# Mutating a Nanobody Against a Universal Stress Protein

The target was a universal stress protein from a Dehalococcoidia bacterium.

Target sequence: MYRSILVPLDSTPEAERALPHVRTLQAAVGGQVTLLLVAESAETTLAAVAEMFGASGSVRAAIERENTLEAVGQAYLRNVRDDVGKPGWRLLVAEGNPAEAIAEEAVRGGHDLVVMASHARRGLGRLLFGSVADEVIRRGRVPTLVVPDEDDEEE

Starting nanobody, numbered sequentially like the target: QVQLVESGGGLVQAGGSLRLSCAASGFTRSIIYMGWYRQAPGKEREFVAAILLSGGSTYYADSVKGRFTISRDNAKNTVYLQMNSLKPEDTAVYYCAVLKLDVGRKGEFYRYWGQGTQVTVSS

The two are predicted to dock like this:
């Protein structure tokens, strides 16, 4: 059964469409859940935070010192866990190519299911995955449940 | 998409106090900071205060340290700005702002603004 579920997220509501499915699976089989956020660049994240505040001198320095990709990413994942998850859900932040990081963590962390949303578009009976989900499936290392972004846009 | 609802502005005498509030609704889970900016007539918009929503760290402009306090109500995605010992120089339109994390869209952050609320401090 699915004892360790990996749930890749990207800080968007589209990716979070996976979460109701994760909740249902965990309720059925009692597995562990790990949320994973992958960011391509920590440098871009830090610069953006400091710049967006428009802060001077000491405030800018404090922001840059205290707001790493790890800290910011963990803050987002905690919001997800607090709102829709359970206290035992594990939180992981990684830097790099998303599909590669997801596939590597699925194996290295001993996860036996990946549950993720896709920014997929349906047309003419064909499912078109987003590039991240498509690549994770093609690597084929762990069973993957993909939640398409079809008629799910009720928010 | 995030909507911001501001309240609490008004007219107050120097030395007085006001409390501003800003509630965020819509997709709020990627909000990592909420805060306040202000713009006085003829001046550029400037940073006032911000709070990290998950860890509670707070940041203040030097001009308001010791007088203003930012706080939050996580259950309501609401932040407050308690403004004490107000001076005529604090007269401005105060804007609520949120900073959203968006690693799925090129790793950028988006800043959203409220409509602004007028604070007027008279002598």
């Amino acid at each position: 059964m699915y004892r360790s579920i990996l749930v890749p997220l990207d800080s968007t509501p589209e990716a979070e469409r996976a979460l109701p499915h994760v909740r249902t699976l965990q309720a059925a089989v009692g597995g562990q859940v790990t949320l994973l956020l992958v960011a391509e660049s920590a440098e871009t994240t830090l610069a953006a935070v400091a710049e967006m505040f428009g802060a001077s001198g000491s405030v800018r320095a404090a922001i840059e010192r205290e707001n790493t990709l790890e800290a910011v990413g963990q803050a987002y994942l905690r919001n997800v866990r607090d709102d829709v998850g359970k206290p035992g859900w594990r939180l992981l932040v990684a830097e790099g190519n998303p599909a590669e990081a997801i596939a590597e963590e699925a194996v290295r962390g001993g996860h036996d299911l990946v549950v993720m949303a896709s920014h997929a578009r349906r047309g003419l009976g064909r499912l078109l995955f987003g590039s991240v989900a498509d690549e994770v499936i093609r690597r084929g290392r762990v069973p993957t449940l993909v939640v398409p972004d079809e008629d799910d846009e009720e928010e | 998409q995030v909507q911001l609802v501001e309240s609490g502005g008004g007219l107050v005498q120097a030395g007085g106090s006001l409390r501003l509030s800003c509630a965020a609704s819509g997709f709020t889970r990627s909000i990592i900071y909420m805060g306040w900016y202000r713009q006085a007539p003829g001046k550029e918009r400037e940073f006032v205060a911000a709070i990290l929503l998950s860890g509670g760290s707070t940041y203040y402009a030097d001009s308001v340290k010791g007088r203003f306090t930012i706080s939050r109500d996580n259950a309501k995605n609401t932040v407050y700005l308690q403004m004490n010992s107000l001076k005529p120089e604090d007269t401005a339109v105060y804007y609520c702002a949120v900073l959203k994390l968006d690693v799925g869209r090129k790793g950028e952050f988006y800043r959203y603004w409220g409509q602004g609320t007028q604070v007027t401090v008279s002598s």

All structures and binding outcomes here were computed, and none was measured.

## Candidate 1: F109W

The CDR3 mutation F109W was predicted to be tolerated. F109 had rested against target T45, A48, V49 and V72. The larger tryptophan touched target T44, T45 and A48 and hydrogen-bonded to the T44 backbone, while binder R111 lost its bond to the target M52 backbone. Gains and losses apparently balanced, and the parent sequence, meaning the best design so far, was retained.

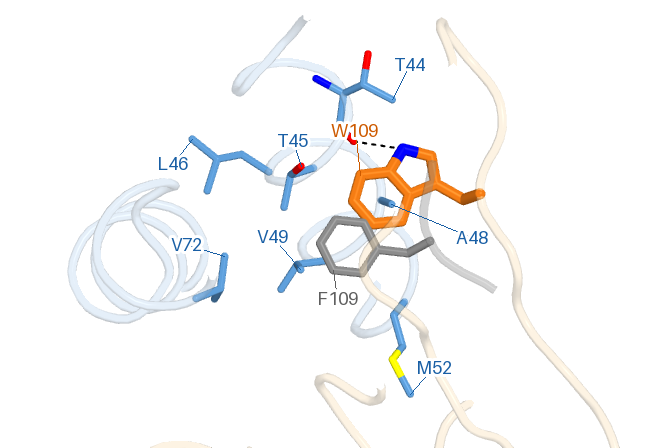
F109W is shown with target T44, T45, A48, V49 and V72, with the old side chain gray, the new one orange and target residues blue. Here and below, any dashes link polar atoms that lie close in one sampled model; the text follows the consensus of the predictions, so the two can differ.

## Candidate 2: G107S

Predicted affinity was essentially unchanged by G107S in CDR3. The glycine had only grazed target T44, and serine formed no lasting contact. Its hydroxyl probably had little to contribute at the edge of the interface, and the mutation was not kept.

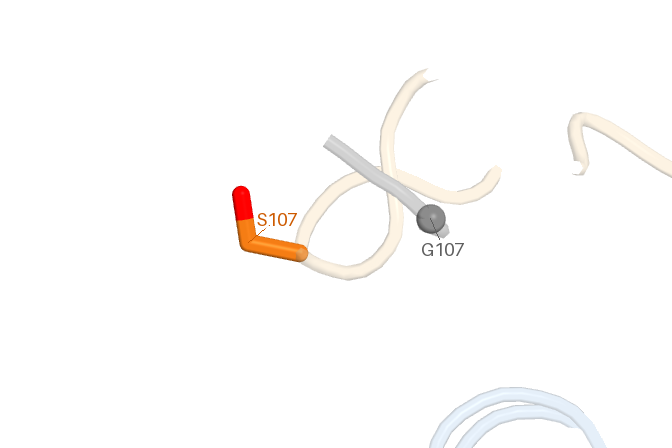
G107S is shown with the old binder overlaid on the new pose and no target residue near enough to draw.

## Candidate 3: R29S+G104D

With R29S+G104D, predicted affinity decreased sharply. In CDR1, R29 had formed a salt bridge with target E16, touched V80 and D83, and hydrogen-bonded through its backbone to N79. In CDR3, G104 had shared a backbone hydrogen bond with target D10.

The mutant could not be placed reliably on the target, so its contacts were unknown. Serine may have been too small to cover the surface under position 29, or aspartate may have been repelled by target D10. Neither effect was isolated, and the pair was discarded.

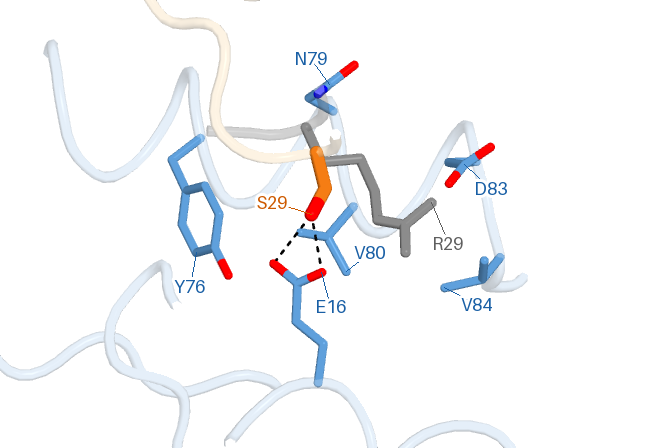
R29S is shown with target E16, Y76, N79, V80, D83 and V84.

## Candidate 4: F27R+Y33R

The CDR1 pair F27R+Y33R was predicted to be severely damaging. F27 had lain against target T12, P13 and E16, while Y33 had contacted target V49 and F53 and hydrogen-bonded to N67. No dependable model of the mutant complex emerged. Burying arginine against hydrophobic side chains is generally costly, which offered one explanation, but either mutation could have been responsible. Both were rejected.

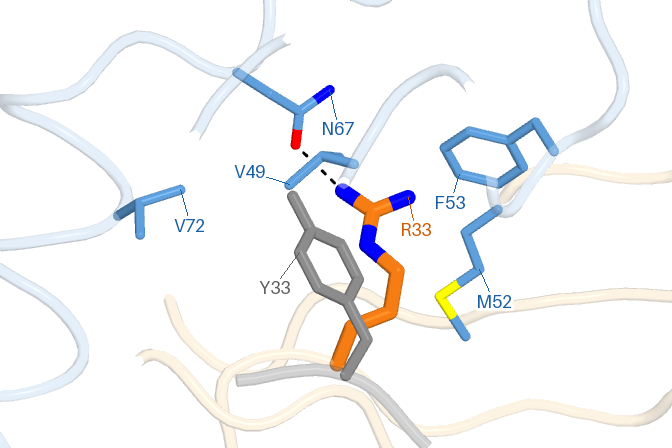
Y33R is shown among target V49, M52, F53, N67 and V72.

## Candidate 5: I32F+L101Y

Combining CDR1 and CDR3 mutations in I32F+L101Y decreased predicted affinity. I32 had touched target V72, whereas phenylalanine found no stable partner. L101 had nestled against target S11, V72 and Y76, with a backbone hydrogen bond to S11, but tyrosine instead contacted and hydrogen-bonded to target T45. Binder F27 also lost its hold on target T12, P13 and E16. The rings may have been too bulky for spaces that had held aliphatic side chains. The parent sequence stood.

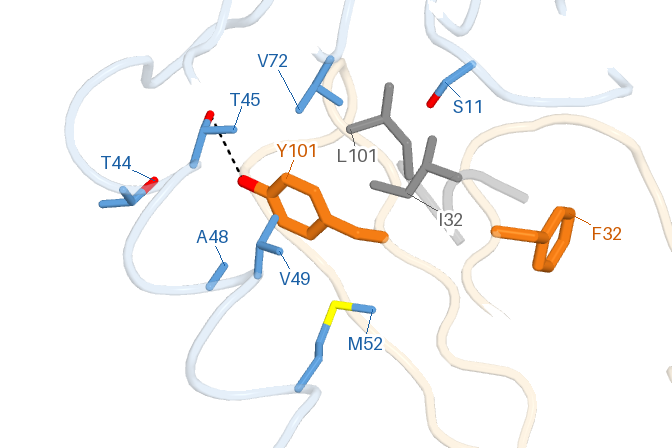
I32F+L101Y is shown with target residues including S11, T45, A48 and V72.

## Candidate 6: L101Y

On its own, L101Y was again predicted to be damaging. Tyrosine gave up leucine's contacts with target S11, V72 and Y76 to lie against T45 and A48, hydrogen-bonding to the side chain and backbone of T45. The same binder F27 contacts disappeared.

L101Y was therefore sufficient for a loss, although the effect of I32F alone remained unknown. The new hydrogen bonds apparently could not make up for leucine's fit between a target loop and helix, and the mutation was dropped.

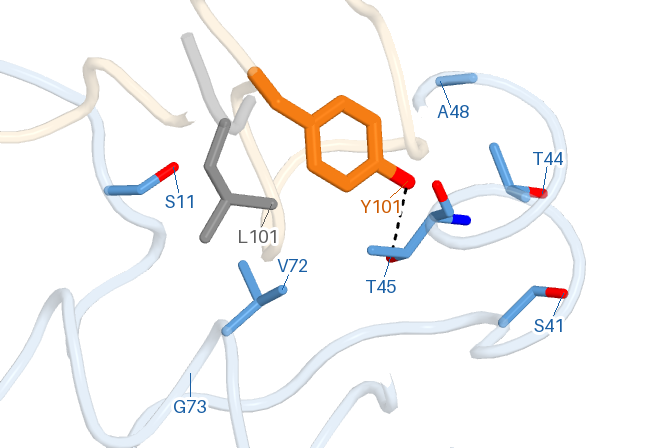
L101Y is shown near target S11, T44, T45, A48 and V72.

## Candidate 7: D102N

D102N, in CDR3, left predicted affinity about level. Aspartate had only brushed target D10, S11 and T12. The neutral asparagine made a backbone hydrogen bond to target T45, while binder S30 lost contact with target S11. Removing the charge thus seemed to bring no net benefit, and the mutation was not adopted.

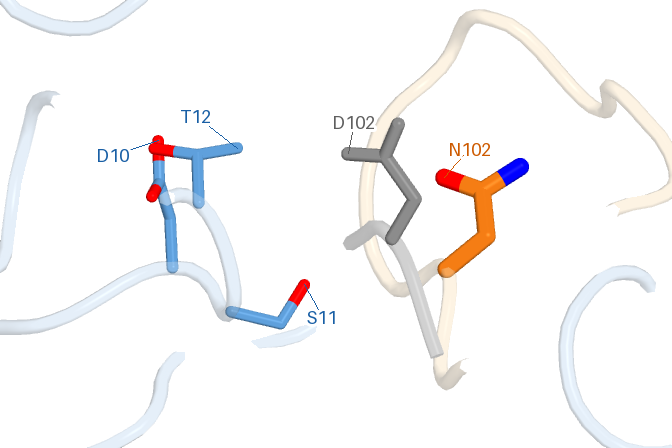
D102N is shown beside target D10, S11 and T12.

## Candidate 8: Y33N

Predicted affinity decreased with Y33N in CDR1. Asparagine touched target M52 and F53 but lacked tyrosine's contact with V49 and its hydrogen bond to N67. The nanobody shifted, bringing its L52 against target V49 and F53 and its S54 into a hydrogen bond with target N67, while its F27 contacts were lost. This rearrangement seemed to compensate only partly, so the parent sequence was kept.

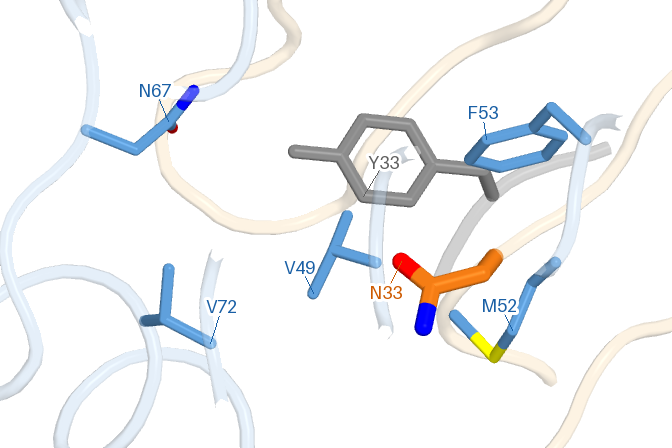
Y33N is shown with target V49, M52, F53, N67 and V72.

## Candidate 9: R29P

R29P, in CDR1, was predicted to be advantageous. Proline gave up the salt bridge to target E16 and the contact with D83, but sat against E16, Y76, N79 and V80 and preserved the backbone hydrogen bond to N79. Binder I32 gained contact with target A75, and binder Y59 with target F53.

The compact ring probably suited this helical surface and may have stiffened CDR1. Binder F27 again lost its contacts, so that loss alone was unlikely to explain the earlier decreases. The R29P design became the parent sequence.

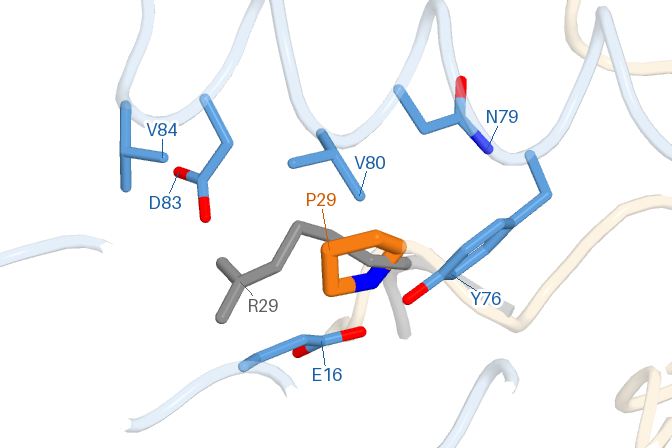
R29P is shown against target E16, Y76, N79, V80, D83 and V84.

## Candidate 10: Y33D

On the new parent sequence, Y33D was predicted to be tolerated. Like tyrosine in this background, aspartate touched target F53 and hydrogen-bonded to N67. Binder L52 gained contacts with target I63 and E66, while binder S54 lost those with target A75 and R78.

An aromatic ring was evidently not essential here. Retaining the link to target N67 may have distinguished aspartate from asparagine, although the two were tested on different parent sequences. Y33D was not carried forward.

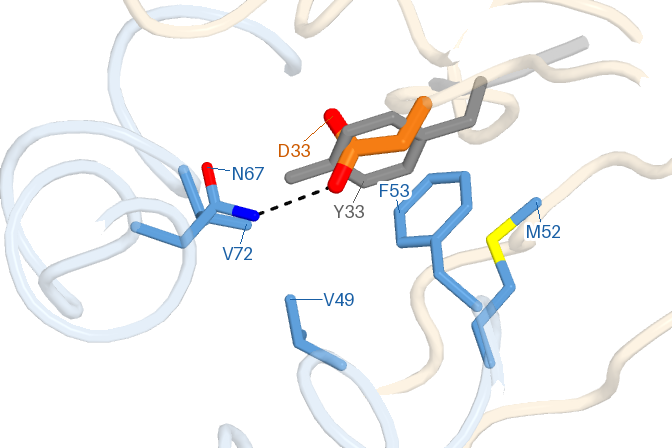
Y33D is shown with target V49, M52, F53, N67 and V72.

## Candidate 11: Y33W+F109W

Predicted affinity increased with Y33W+F109W. In CDR1, W33 lacked tyrosine's hydrogen bond to target N67 in this model, but reached beyond F53 to V49 and V72. In CDR3, W109 made no persistent contact where phenylalanine had touched target T45 and V49. Binder Y37 gained a hydrogen bond to the target F53 backbone.

Broader hydrophobic coverage by W33 was a plausible cause, especially as F109W had been neutral earlier. However, Y33W was not tested alone, so the gain belonged to the pair. Both entered the parent sequence.

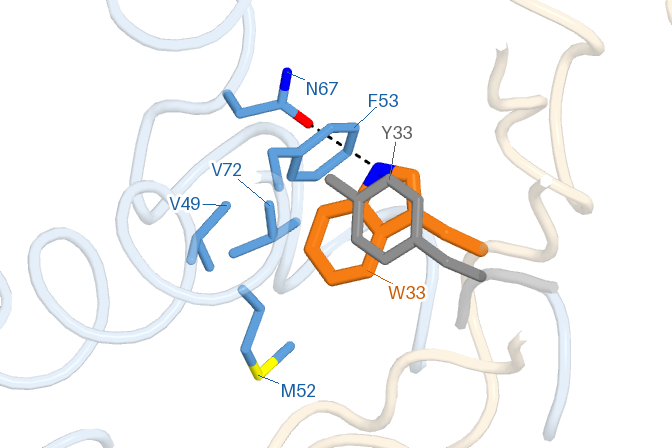
Y33W is shown among target V49, M52, F53, N67 and V72.

## Candidate 12: D102L

The CDR3 mutation D102L increased predicted affinity. Aspartate had scarcely reached target S11, whereas leucine settled against it, and binder G104 gained a backbone hydrogen bond to the same residue. Farther away, binder D62 bonded to the target S58 backbone, although binder Y37 lost interactions with target M52 and F53.

Since asparagine had brought no benefit on an earlier parent sequence, leucine's nonpolar surface probably mattered more than the removal of charge. D102L joined the parent sequence.

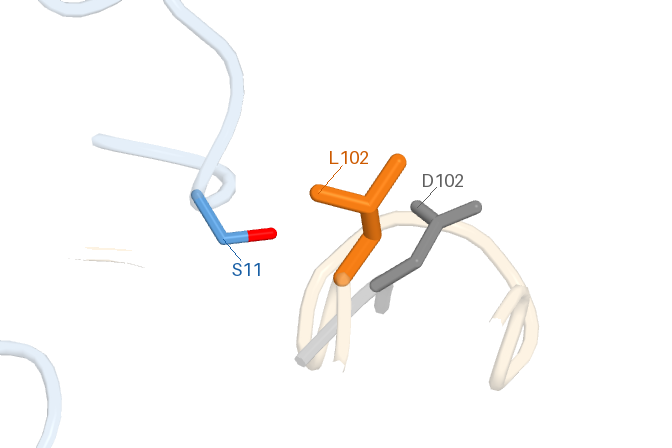
D102L is shown next to target S11.

## Candidate 13: G104V

A large decrease in predicted affinity followed G104V in CDR3. Valine touched target D10 but lost glycine's backbone hydrogen bond to S11. Distant interactions also changed: binder Y37 regained its contacts, but binder S54 and D62 lost hydrogen bonds to target R78 and S58, respectively.

Glycine can adopt backbone angles and close approaches that branched valine cannot, which may have let CDR3 meet this target loop. That reading also fitted the earlier candidate containing G104D. Glycine was retained.

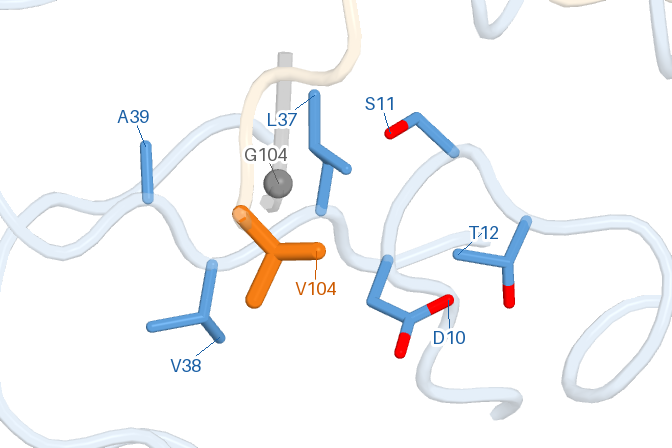
G104V is shown with target D10, S11, T12, L37, V38 and A39.

## Candidate 14: W109F

The CDR3 reversion W109F made little difference to predicted affinity. In the current parent sequence, W109 lay against target A48, E51 and M52, and phenylalanine reached the same residues. Binder R105 lost its packing against target D10 without evident cost. Either ring appeared adequate, and W109 stayed.

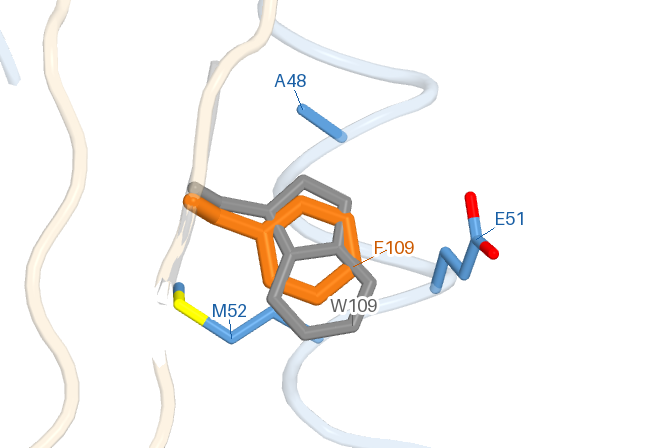
W109F is shown against target A48, E51 and M52.

## Candidate 15: S30A

In CDR1, S30A was predicted to be tolerated. Serine and alanine both contacted target Y76, suggesting that the hydroxyl contributed little. The parent sequence was left unchanged.

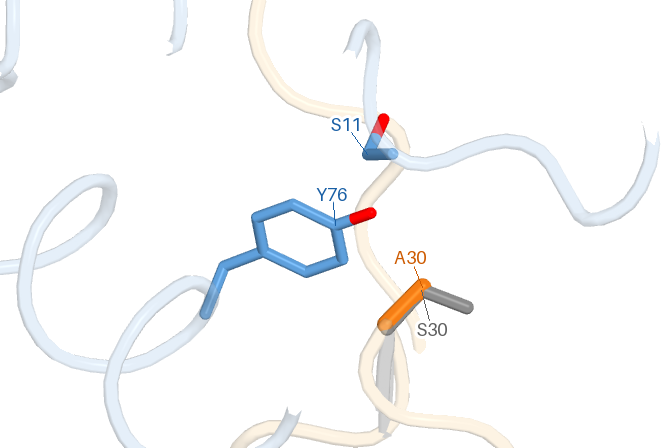
S30A is shown with target S11 and Y76.

## The final design

The best design carried R29P+Y33W+D102L+W109 in place of F109, and was predicted to bind far better than the starting nanobody. Its interface was modelled with confidence.

Final sequence: QVQLVESGGGLVQAGGSLRLSCAASGFTPSIIWMGWYRQAPGKEREFVAAILLSGGSTYYADSVKGRFTISRDNAKNTVYLQMNSLKPEDTAVYYCAVLKLLVGRKGEWYRYWGQGTQVTVSS

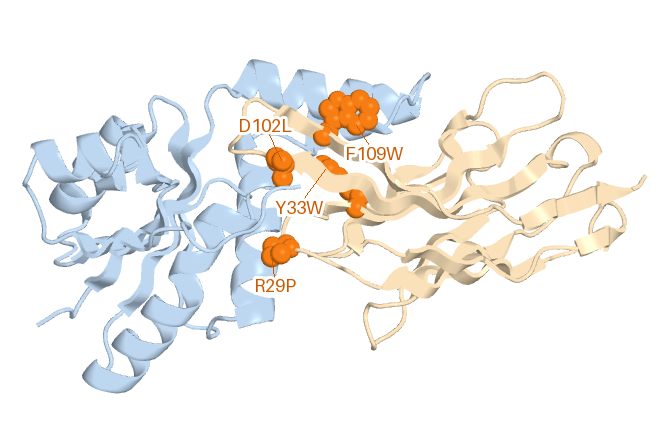
The final complex is shown with the target pale blue, the binder pale orange and the side chains changed from the start as orange spheres.

## What the predictions favored

In CDR1, the predictions favored proline at position 29, against target E16, Y76, N79 and V80, with backbone hydrogen bonds from binder positions 29 and 31 to target N79. Tryptophan at 33, introduced together with W109, covered target V49, M52, F53 and V72 and hydrogen-bonded to N67 in the final model. Binder Y37, F47, A50 and L99 also surrounded target F53, while binder S54 and Y59 supplied hydrogen bonds, although none of these was varied.

In CDR3, the predictions favored leucine at 102 and glycine at 104 beside the target loop from D10 to T12, where binder R105 formed a salt bridge with D10. Leucine was preferred to tyrosine at 101, although it was not among the final contacts. More permissive binder positions accepted phenylalanine or tryptophan at 109, glycine or serine at 107, and serine or alanine at 30.

The predictions argued against L101Y and Y33N, and most strongly against G104V, R29S+G104D and F27R+Y33R. Overall, they favored well-fitted nonpolar side chains that left the binder's backbone free to hydrogen-bond with target S11 and N79.